# Variants of a nanobody against a bacterial DUF4384 domain-containing protein

Target, a DUF4384 domain-containing protein: MKTRGVIYHHKQLVFHNGFTGKKYLILLNSPGKNEPYLFVKTTSQKKDKPTTPGCIKNHSLFFIPSGKTFFKLDTWVQLFEIYPILPQDIDANKDITIDGSLNIKMIDDIVNCLFECEEDNISSVFKELLRPPIHDSLLKLKEKFDKSR

Starting nanobody, numbered sequentially along the chain: EVQLVESGGGLVQPGGSLTLSCAASGFSVRYLPMAWYRQAPGKKRELVAGINFDGNIKYMDSVKGRFTISRDNAKNSVYLQMNSLRAEDTAVYYCATSLIWRHENLNFEGLNLWGQGTLVTVSS

A model of the two together, with the target as the first chain:
């Protein structure tokens, strides 16, 4: 089952500049039928990156300190790039494995950070795909309310 | 296999029309910005038209009103209808996209997947 917050390891991810490399990817959506997976990549290379935990709006980064999640190292989630990948390209690819997951709160924080950083730049299609799935209990309450009136 | 394949180029008289096609494979055109660029001999490659995933369209000034970009998600293809062709429209036309969303792609810049091109010649 593929759900938001699952961490993939991609051994040959093709970057925007055409080079390839090994990266951890975080799944941001719970794709429905025929919908693409939306990934963001991570890095443990600090260079000049800030270390304030959480959303770093002016850099489009989300910082995860080491030792609190799946990530063993200080990790920056890079929100200025989104990798839309079709299900068939995930399921048949031997270079892609599922290695872990993040809890729901952290994924909510990352997606909220993405919207705060790129609000005017994210397409309406991506905003729809990033919408959290409707919880079954909420759907049932909605149905009861509609029928009672 | 990820690729873009252009077709529909050819020789046409001034004032004539052509339809260029761009067939995509290995990804869906629905979720990515798609653009037509052209390059005449000795000149820089220039954006002709682009269509974003929301259906928002951009044209270069010299082709507005003459060219129309469109997308067919079912055929996974993008088209450029070129009307009222002029000698200055002679160029190799390229279809392009990026497989990765980046802020710069909103203006059809930083595209990293290109077709091989199709030649359009407008001559009397």
């Amino acid at each position: 089952m593929k759900t938001r917050g699952v961490i993939y390891h991609h051994k040959q991810l093709v970057f925007h500049n055409g080079f390839t490399g090994k990266k951890y990817l975080i799944l941001l959506n719970s794709p429905g039928k025929n919908e693409p997976y939306l990934f963001v990549k991570t890095t443990s290379q600090k260079k000049d990156k800030p270390t304030t935990p959480g959303c770093i709006k002016n850099h489009s980064l989300f910082f995860i300190p080491s030792g609190k999640t799946f990530f063993k190292l200080d990790t920056w989630v890079q929100l200025f790039e989104i990798y839309p990948i079709l299900p068939q390209d995930i399921d048949a690819n031997k270079d892609i494995t599922i290695d872990g997951s993040l809890n729901i709160k952290m994924i909510d924080d990352i997606v909220n950070c993405l919207f705060e950083c790129e609000e005017d730049n994210i397409s309406s299609v991506f905003k729809e795909l990033l919408r959290p799935p409707i919880h079954d209990s909420l759907l049932k309450l909605k149905e009861k309310f509609d029928k009672s009136r | 296999e990820v690729q873009l394949v252009e077709s529909g180029g050819g020789l046409v008289q001034p004032g004539g029309s052509l339809t260029l096609s761009c067939a995509a494979s290995g990804f869906s055109v629905r979720y990515l910005p798609m653009a037509w660029y052209r390059q005449a001999p000795g000149k820089k490659r220039e954006l002709v038209a682009g269509i974003n995933f929301d259906g928002n369209i951009k044209y270069m000034d010299s082709v507005k009103g003459r060219f129309t970009i469109s997308r067919d998600n079912a055929k996974n293809s993008v088209y450029l209808q070129m009307n009222s062709l002029r000698a200055e429209d002679t160029a190799v036309y390229y279809c392009a996209t990026s497989l990765i969303w980046r802020h710069e792609n909103l203006n059809f810049e930083g595209l990293n997947l290109w077709g091989q091109g199709t030649l359009v010649t407008v001559s009397s």

All structures and effects on binding described here came from calculation rather than experiment.

## 1. Asn52Asp, Asp54Ile and Trp101Tyr

In the nanobody's CDR2, Asn52 had no stable target contact, while Asp54 lay against target Ser123 and hydrogen-bonded to Ser124. In CDR3, Trp101 contacted target Phe80, Glu81, Ile82, Glu118, Asn121 and Phe126, and its backbone hydrogen-bonded to that of Ile82. With all three changed, predicted binding was far weaker than for the starting design. The candidate could not be placed reliably on the target. Losing the polar Asp54 side chain may have contributed, but the changes were not separated.

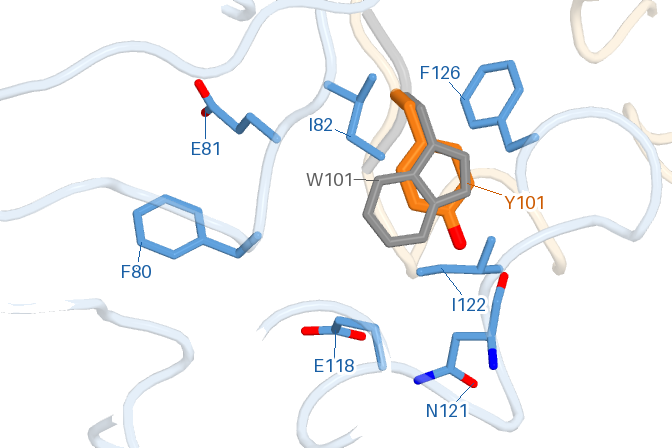
Trp101Tyr overlaid on the earlier pose near target Ile82, Asn121 and Phe126, with the old side chain gray, the new one orange and target residues blue. Only one of the repeated predictions is pictured each time, with dashes for its possible hydrogen bonds; only those that persist from model to model count as bonds in the text.

## 2. Ile100Asn

Ile100 of CDR3 rested against target Phe15, His16, Glu81 and Tyr83. Changing it to asparagine was predicted to impair binding severely. No well-defined complex emerged. The two side chains are similar in size, so the likely cause was the substitution of a polar amide for a hydrocarbon that had covered a largely aromatic patch.

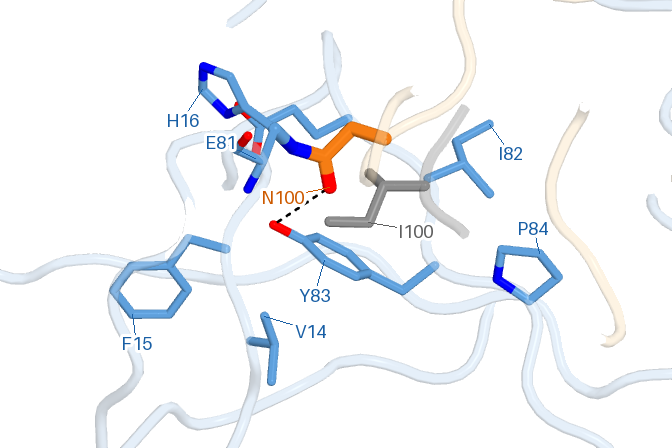
Ile100Asn with target Phe15, His16, Glu81 and Tyr83.

## 3. Asp54Asn, Trp101Lys and Leu106Gln

This candidate changed Asp54, the hydrogen-bond partner of target Ser124; Trp101, which lay against target Ile82 and Phe126; and CDR3 Leu106, which touched target Asn121. It was strongly disfavored by the calculation, and its binding mode was uncertain. A flexible, charged lysine plausibly substituted poorly for an aromatic ring, although the other two changes could also have been responsible.

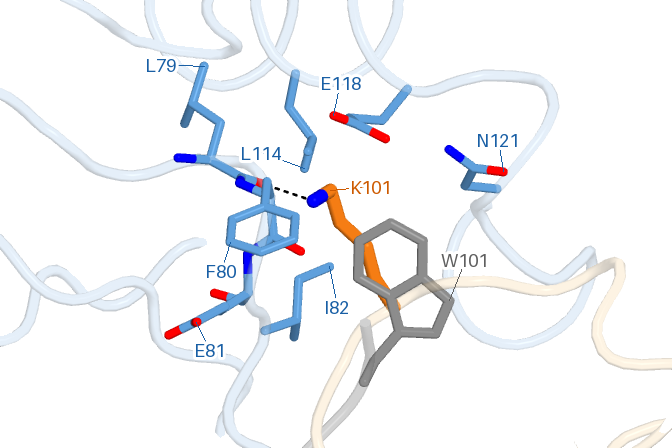
Trp101Lys with target Phe80, Glu81, Ile82, Glu118 and Asn121.

## 4. His103Arg

His103 of CDR3 touched target Asn121 and formed a hydrogen bond with it. The modelled interaction became stronger with arginine, and this candidate became the running best. Arg103 stayed against target Asn121, formed a salt bridge with Glu118 and hydrogen-bonded to Ser60. Its longer reach and positive charge probably explained the gain, which came even though binder Trp101 lost contact with target Phe80 and Glu81.

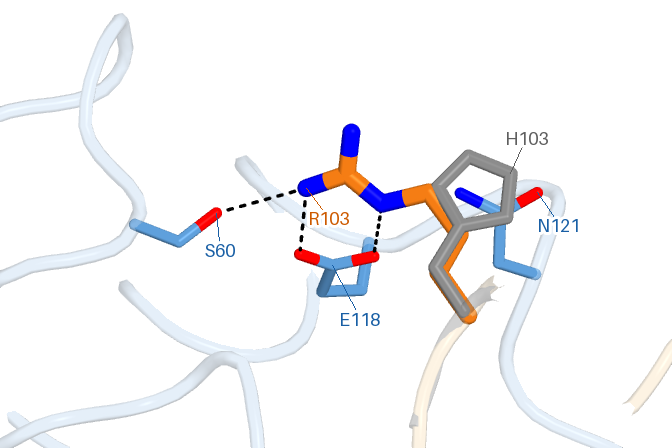
His103Arg with target Ser60, Glu118 and Asn121.

## 5. Leu99Lys, Ile100His and Arg103Ser

Three CDR3 residues were changed: Leu99, which grazed target Pro84; Ile100, which covered the patch around target Phe15 and Tyr83; and Arg103, which paired with target Glu118. Predicted binding was much weaker than for the running best, and no dependable pose was obtained. The candidate had given up both a hydrophobic contact and a charge pair, either of which might have been costly, and the effect of Lys99 was unresolved.

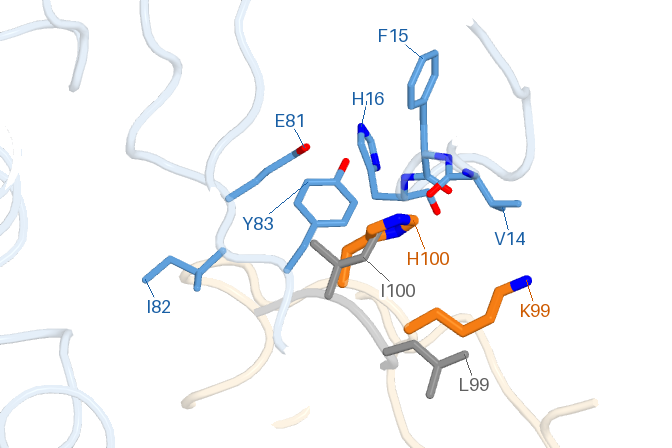
Ile100His and Leu99Lys overlaid on the earlier pose near target Phe15, His16, Glu81 and Tyr83.

## 6. Tyr31Leu, Arg102Ser and Leu106Ser

Tyr31 of CDR1 lay against target Pro36, Val125 and Leu129. In CDR3, Arg102 hydrogen-bonded to target His16 and formed a salt bridge with Glu81, while binder Leu106 touched target Asn121. The three changes together were predicted to be highly deleterious. The calculation did not settle on a complex, perhaps because smaller side chains eroded three contact points at once.

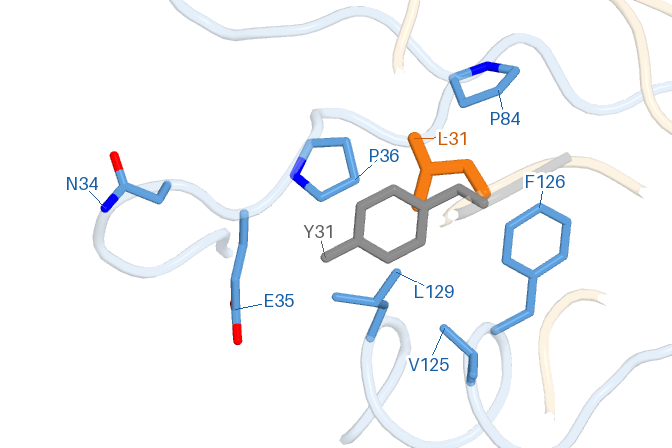
Tyr31Leu with target Pro36, Val125, Phe126 and Leu129.

## 7. Phe53Ile, Trp101Tyr and Leu106Ser

Phe53 of CDR2 contacted only target Ser123. Binder Trp101 sat among target Ile82, Glu118, Asn121, Ile122 and Phe126, and binder Leu106 met target Asn121. This combination was favored by the calculation, and all three changes entered the running best.

Ile53 reached target Val125 and Phe126 as well as Ser123. Tyr101 retained the backbone hydrogen bond to target Ile82 and added one to the Asn121 backbone, whereas binder Ser106 made no lasting contact. Binder Asp54 gained hydrogen bonds to target Ser124 and Val125 relative to candidate 4. A closer hydrophobic fit at position 53 and the new bond from Tyr101 were both plausible sources of the improvement, but neither was tested alone.

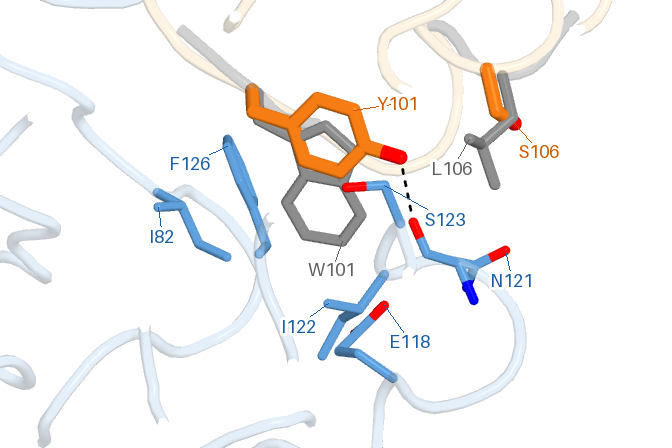
Trp101Tyr and Leu106Ser with target Ile82, Asn121, Ile122 and Phe126.

## 8. Asp54Leu

In the running best, Asp54 lay against target Ser123 and Ser124 and hydrogen-bonded to the Ser124 side chain and the backbones of Ser124 and Val125. Leucine made the modelled interaction much weaker. It touched only target Ser123, and binder Ile53 lost contact with target Val125. Leucine resembles aspartate in shape, but its side chain cannot accept hydrogen bonds, which suggested that the carboxylate helped hold CDR2 against this helical segment.

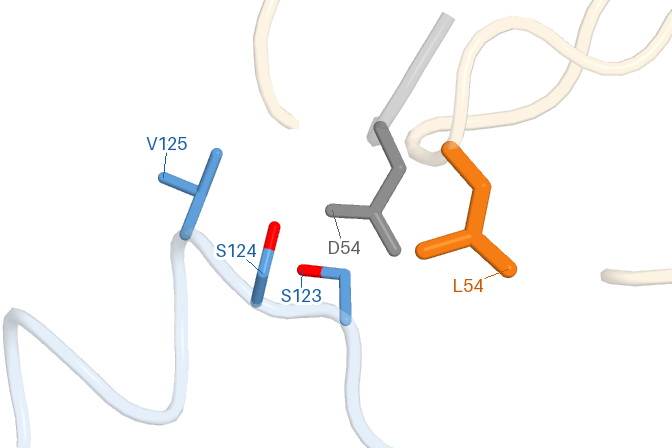
Asp54Leu with target Ser123, Ser124 and Val125.

## 9. Tyr31Trp

Tyr31, on the hydrophobic surface formed by target Pro36, Val125 and Leu129, was exchanged for a larger aromatic residue. The change was predicted to be roughly neutral and was not carried forward. Trp31 kept all three contacts and added target Glu35, while binder Asp54 lost its contact with target Ser123 and its hydrogen bonds to Ser124. Either ring apparently suited this surface, and any benefit from the extra area may have been offset in CDR2.

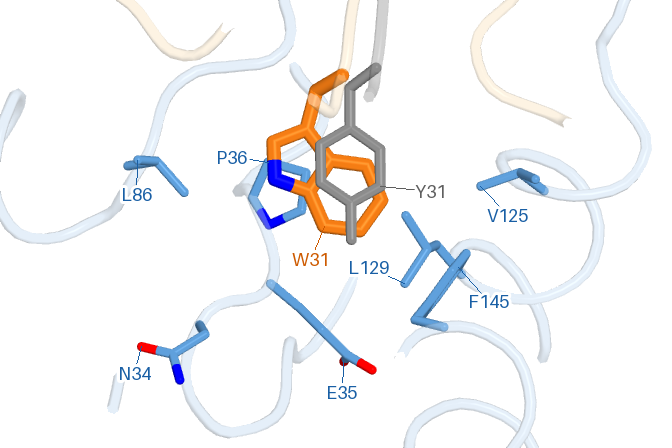
Tyr31Trp with target Glu35, Pro36, Val125 and Leu129.

## 10. Asp54Met

Methionine replaced Asp54, the hydrogen-bond partner of target Ser124 and Val125. Predicted binding was far weaker. Like Leu54, Met54 retained only the contact with target Ser123, and binder Ile53 again parted from target Val125. A more flexible nonpolar side chain thus seemed equally unable to replace the polar interactions of aspartate.

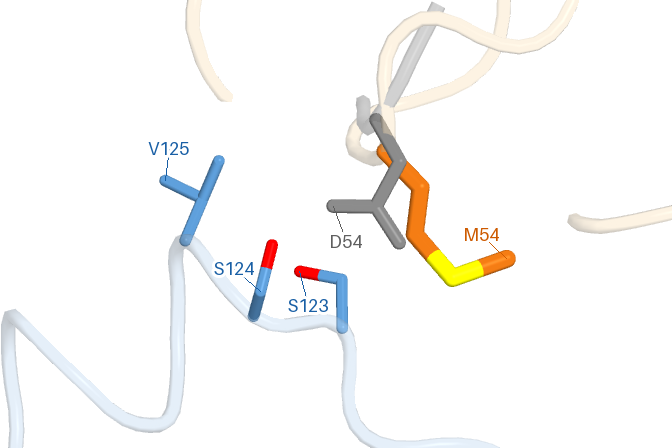
Asp54Met with target Ser123, Ser124 and Val125.

## 11. Tyr31Leu, Arg102Ser and Gly110Asp

Tyr31 covered target Pro36, Val125 and Leu129. In CDR3, Arg102 lay against target His16 and paired with Glu81, and binder Gly110 only brushed His16. The calculation strongly disfavored this candidate.

Leu31 touched target Pro36 and Leu86 but no longer Val125 or Leu129. Binder Ser102 and Asp110 made only marginal contacts, and Ile53 and Asp54 lost their interactions with target Val125. New hydrogen bonds from binder Arg30, Arg103 and Asn112 did not compensate. Candidate 6 shared Tyr31Leu and Arg102Ser, which pointed to the lost ring, the lost salt bridge or both as the likely cause.

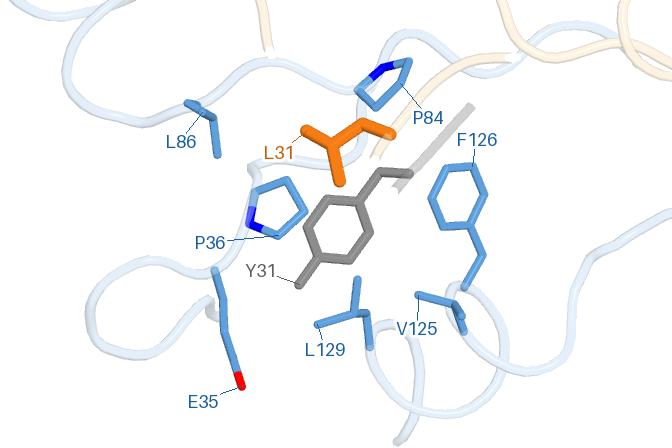
Tyr31Leu with target Pro36, Leu86, Val125 and Leu129.

## 12. Val29Ser, Tyr101Trp and Glu104Asp

Val29 of CDR1 had no persistent target contact, and Glu104 of CDR3 scarcely reached target His16. Binder Tyr101 contacted target Ile82, Asn121 and Phe126 and hydrogen-bonded to the backbones of the first two. These changes were predicted to impair binding.

Trp101 touched more target residues but lacked the bond to Asn121. Binder Ser29 and Asp104 made no stable contacts, and Asp54 lost its bond to the target Ser124 backbone. Together with candidate 7, this suggested that a well-placed hydrogen bond mattered more than bulk at position 101, though other changes accompanied both comparisons.

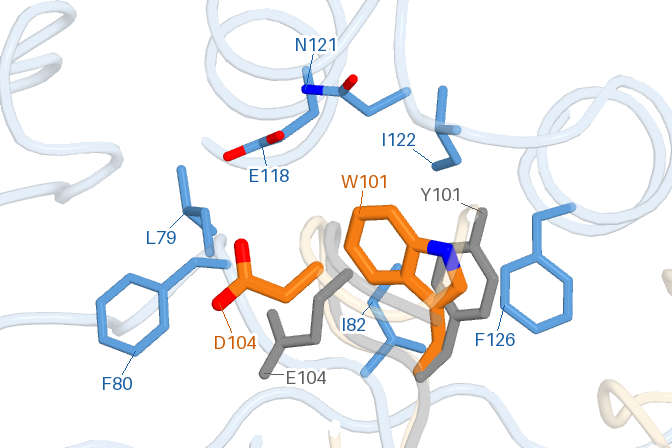
Tyr101Trp and Glu104Asp with target Phe80, Ile82, Asn121 and Phe126.

## 13. Ser106Leu

Ser106 of CDR3, which did not engage the target consistently, was returned to the starting leucine. The change was predicted to be beneficial, and this candidate became the running best. Leu106 again rested on target Asn121, probably burying surface that serine was too short to cover. This implied that the gain in candidate 7 had come from Phe53Ile, Trp101Tyr or both, in spite of Leu106Ser.

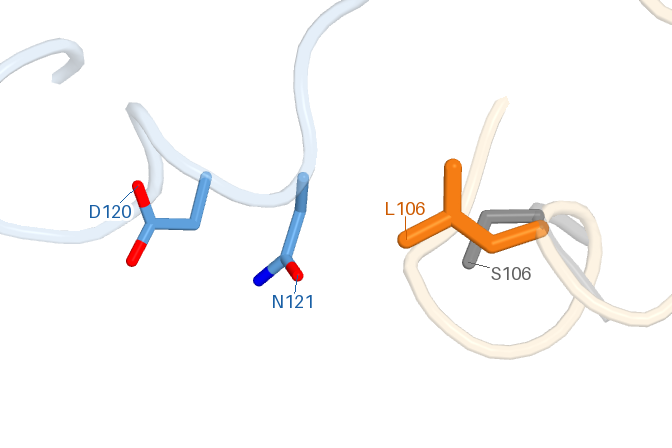
Ser106Leu with target Asp120 and Asn121.

## 14. Tyr31Trp, Asp54Thr and Leu106Arg

Tyr31 now contacted target Pro36, Val125, Phe126 and Leu129. Binder Asp54 hydrogen-bonded to target Ser124 and Val125, and binder Leu106 touched target Asn121. Changing all three made the modelled interaction weaker.

Trp31 kept each contact except target Phe126, Thr54 only skimmed target Ser123 to Val125, and Arg106 hydrogen-bonded to the target Asp120 backbone. Tyr31Trp alone had been about neutral, so the loss of Asp54 or Leu106 was the more probable cause.

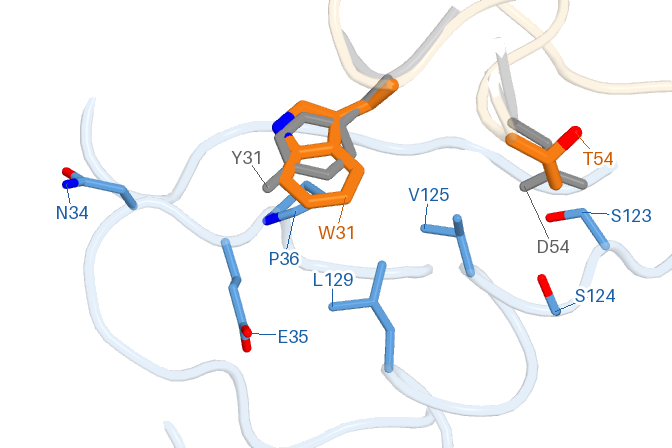
Tyr31Trp and Asp54Thr with target Pro36, Ser123, Ser124, Val125 and Leu129.

## 15. Ile53Tyr

Ile53 of CDR2 fitted against target Ser123, Val125 and Phe126. Tyrosine was predicted to impair binding greatly and was not retained. Tyr53 lost the contact with target Val125, and new hydrogen bonds from binder Tyr101 and Asn112 to the target backbone did not offset the change. Binder Phe53 had also missed Val125, suggesting that a compact, branched side chain fitted better than a ring. The contacts alone did not explain the size of the effect.

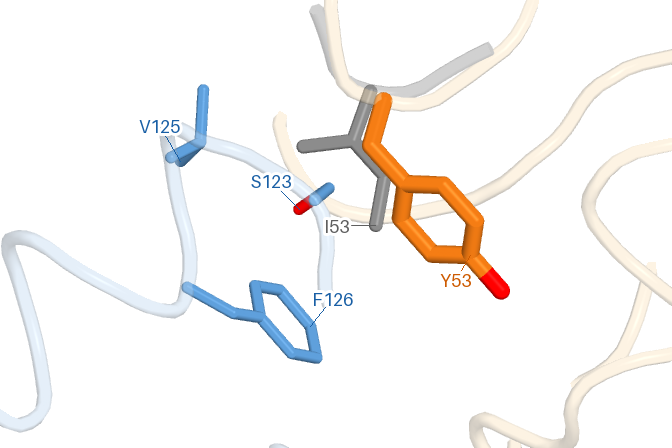
Ile53Tyr with target Ser123, Val125 and Phe126.

## The best design and what the predictions favored

Candidate 13 was the best overall, with far stronger predicted binding than the starting design and a confidently modelled interface. It differed from the start by Phe53Ile, Trp101Tyr and His103Arg.

Final nanobody: EVQLVESGGGLVQPGGSLTLSCAASGFSVRYLPMAWYRQAPGKKRELVAGINIDGNIKYMDSVKGRFTISRDNAKNSVYLQMNSLRAEDTAVYYCATSLIYRRENLNFEGLNLWGQGTLVTVSS

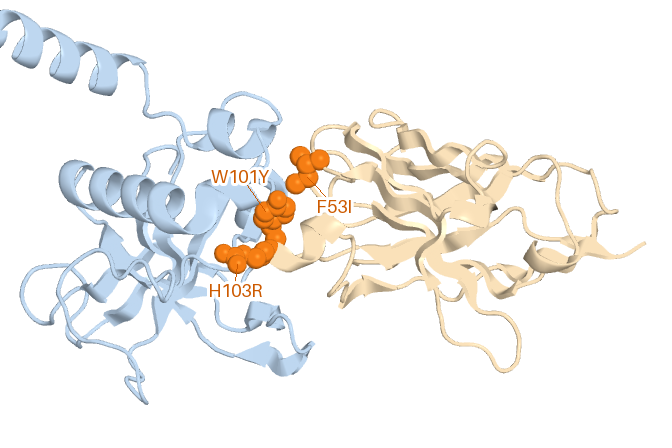
The final complex, with the target pale blue, the nanobody pale orange and the side chains that differ from the start as orange spheres.

In CDR3, the predictions favored hydrophobic Ile100 against target Phe15 and Tyr83, followed by an aromatic residue at position 101 whose backbone paired with target Ile82. Tyrosine, which also bonded to the target Asn121 backbone, appeared preferable there. Binder Arg102 and Arg103 complemented target Glu81 and Glu118, respectively, although only the benefit of Arg103 was isolated. Binder Leu106 added useful packing against target Asn121.

The other loops engaged the target's helical surface around Val125. Here the calculation favored tyrosine or tryptophan at binder position 31, a branched aliphatic residue at 53, and aspartate at 54 to accept hydrogen bonds from target Ser124 and Val125.

Single changes argued against a polar residue at binder position 100, nonpolar residues at 54, tyrosine at 53 and serine at 106. Combined changes suggested, less directly, that removing the rings at 31 and 101 or the positive charge at 102 would also weaken predicted binding.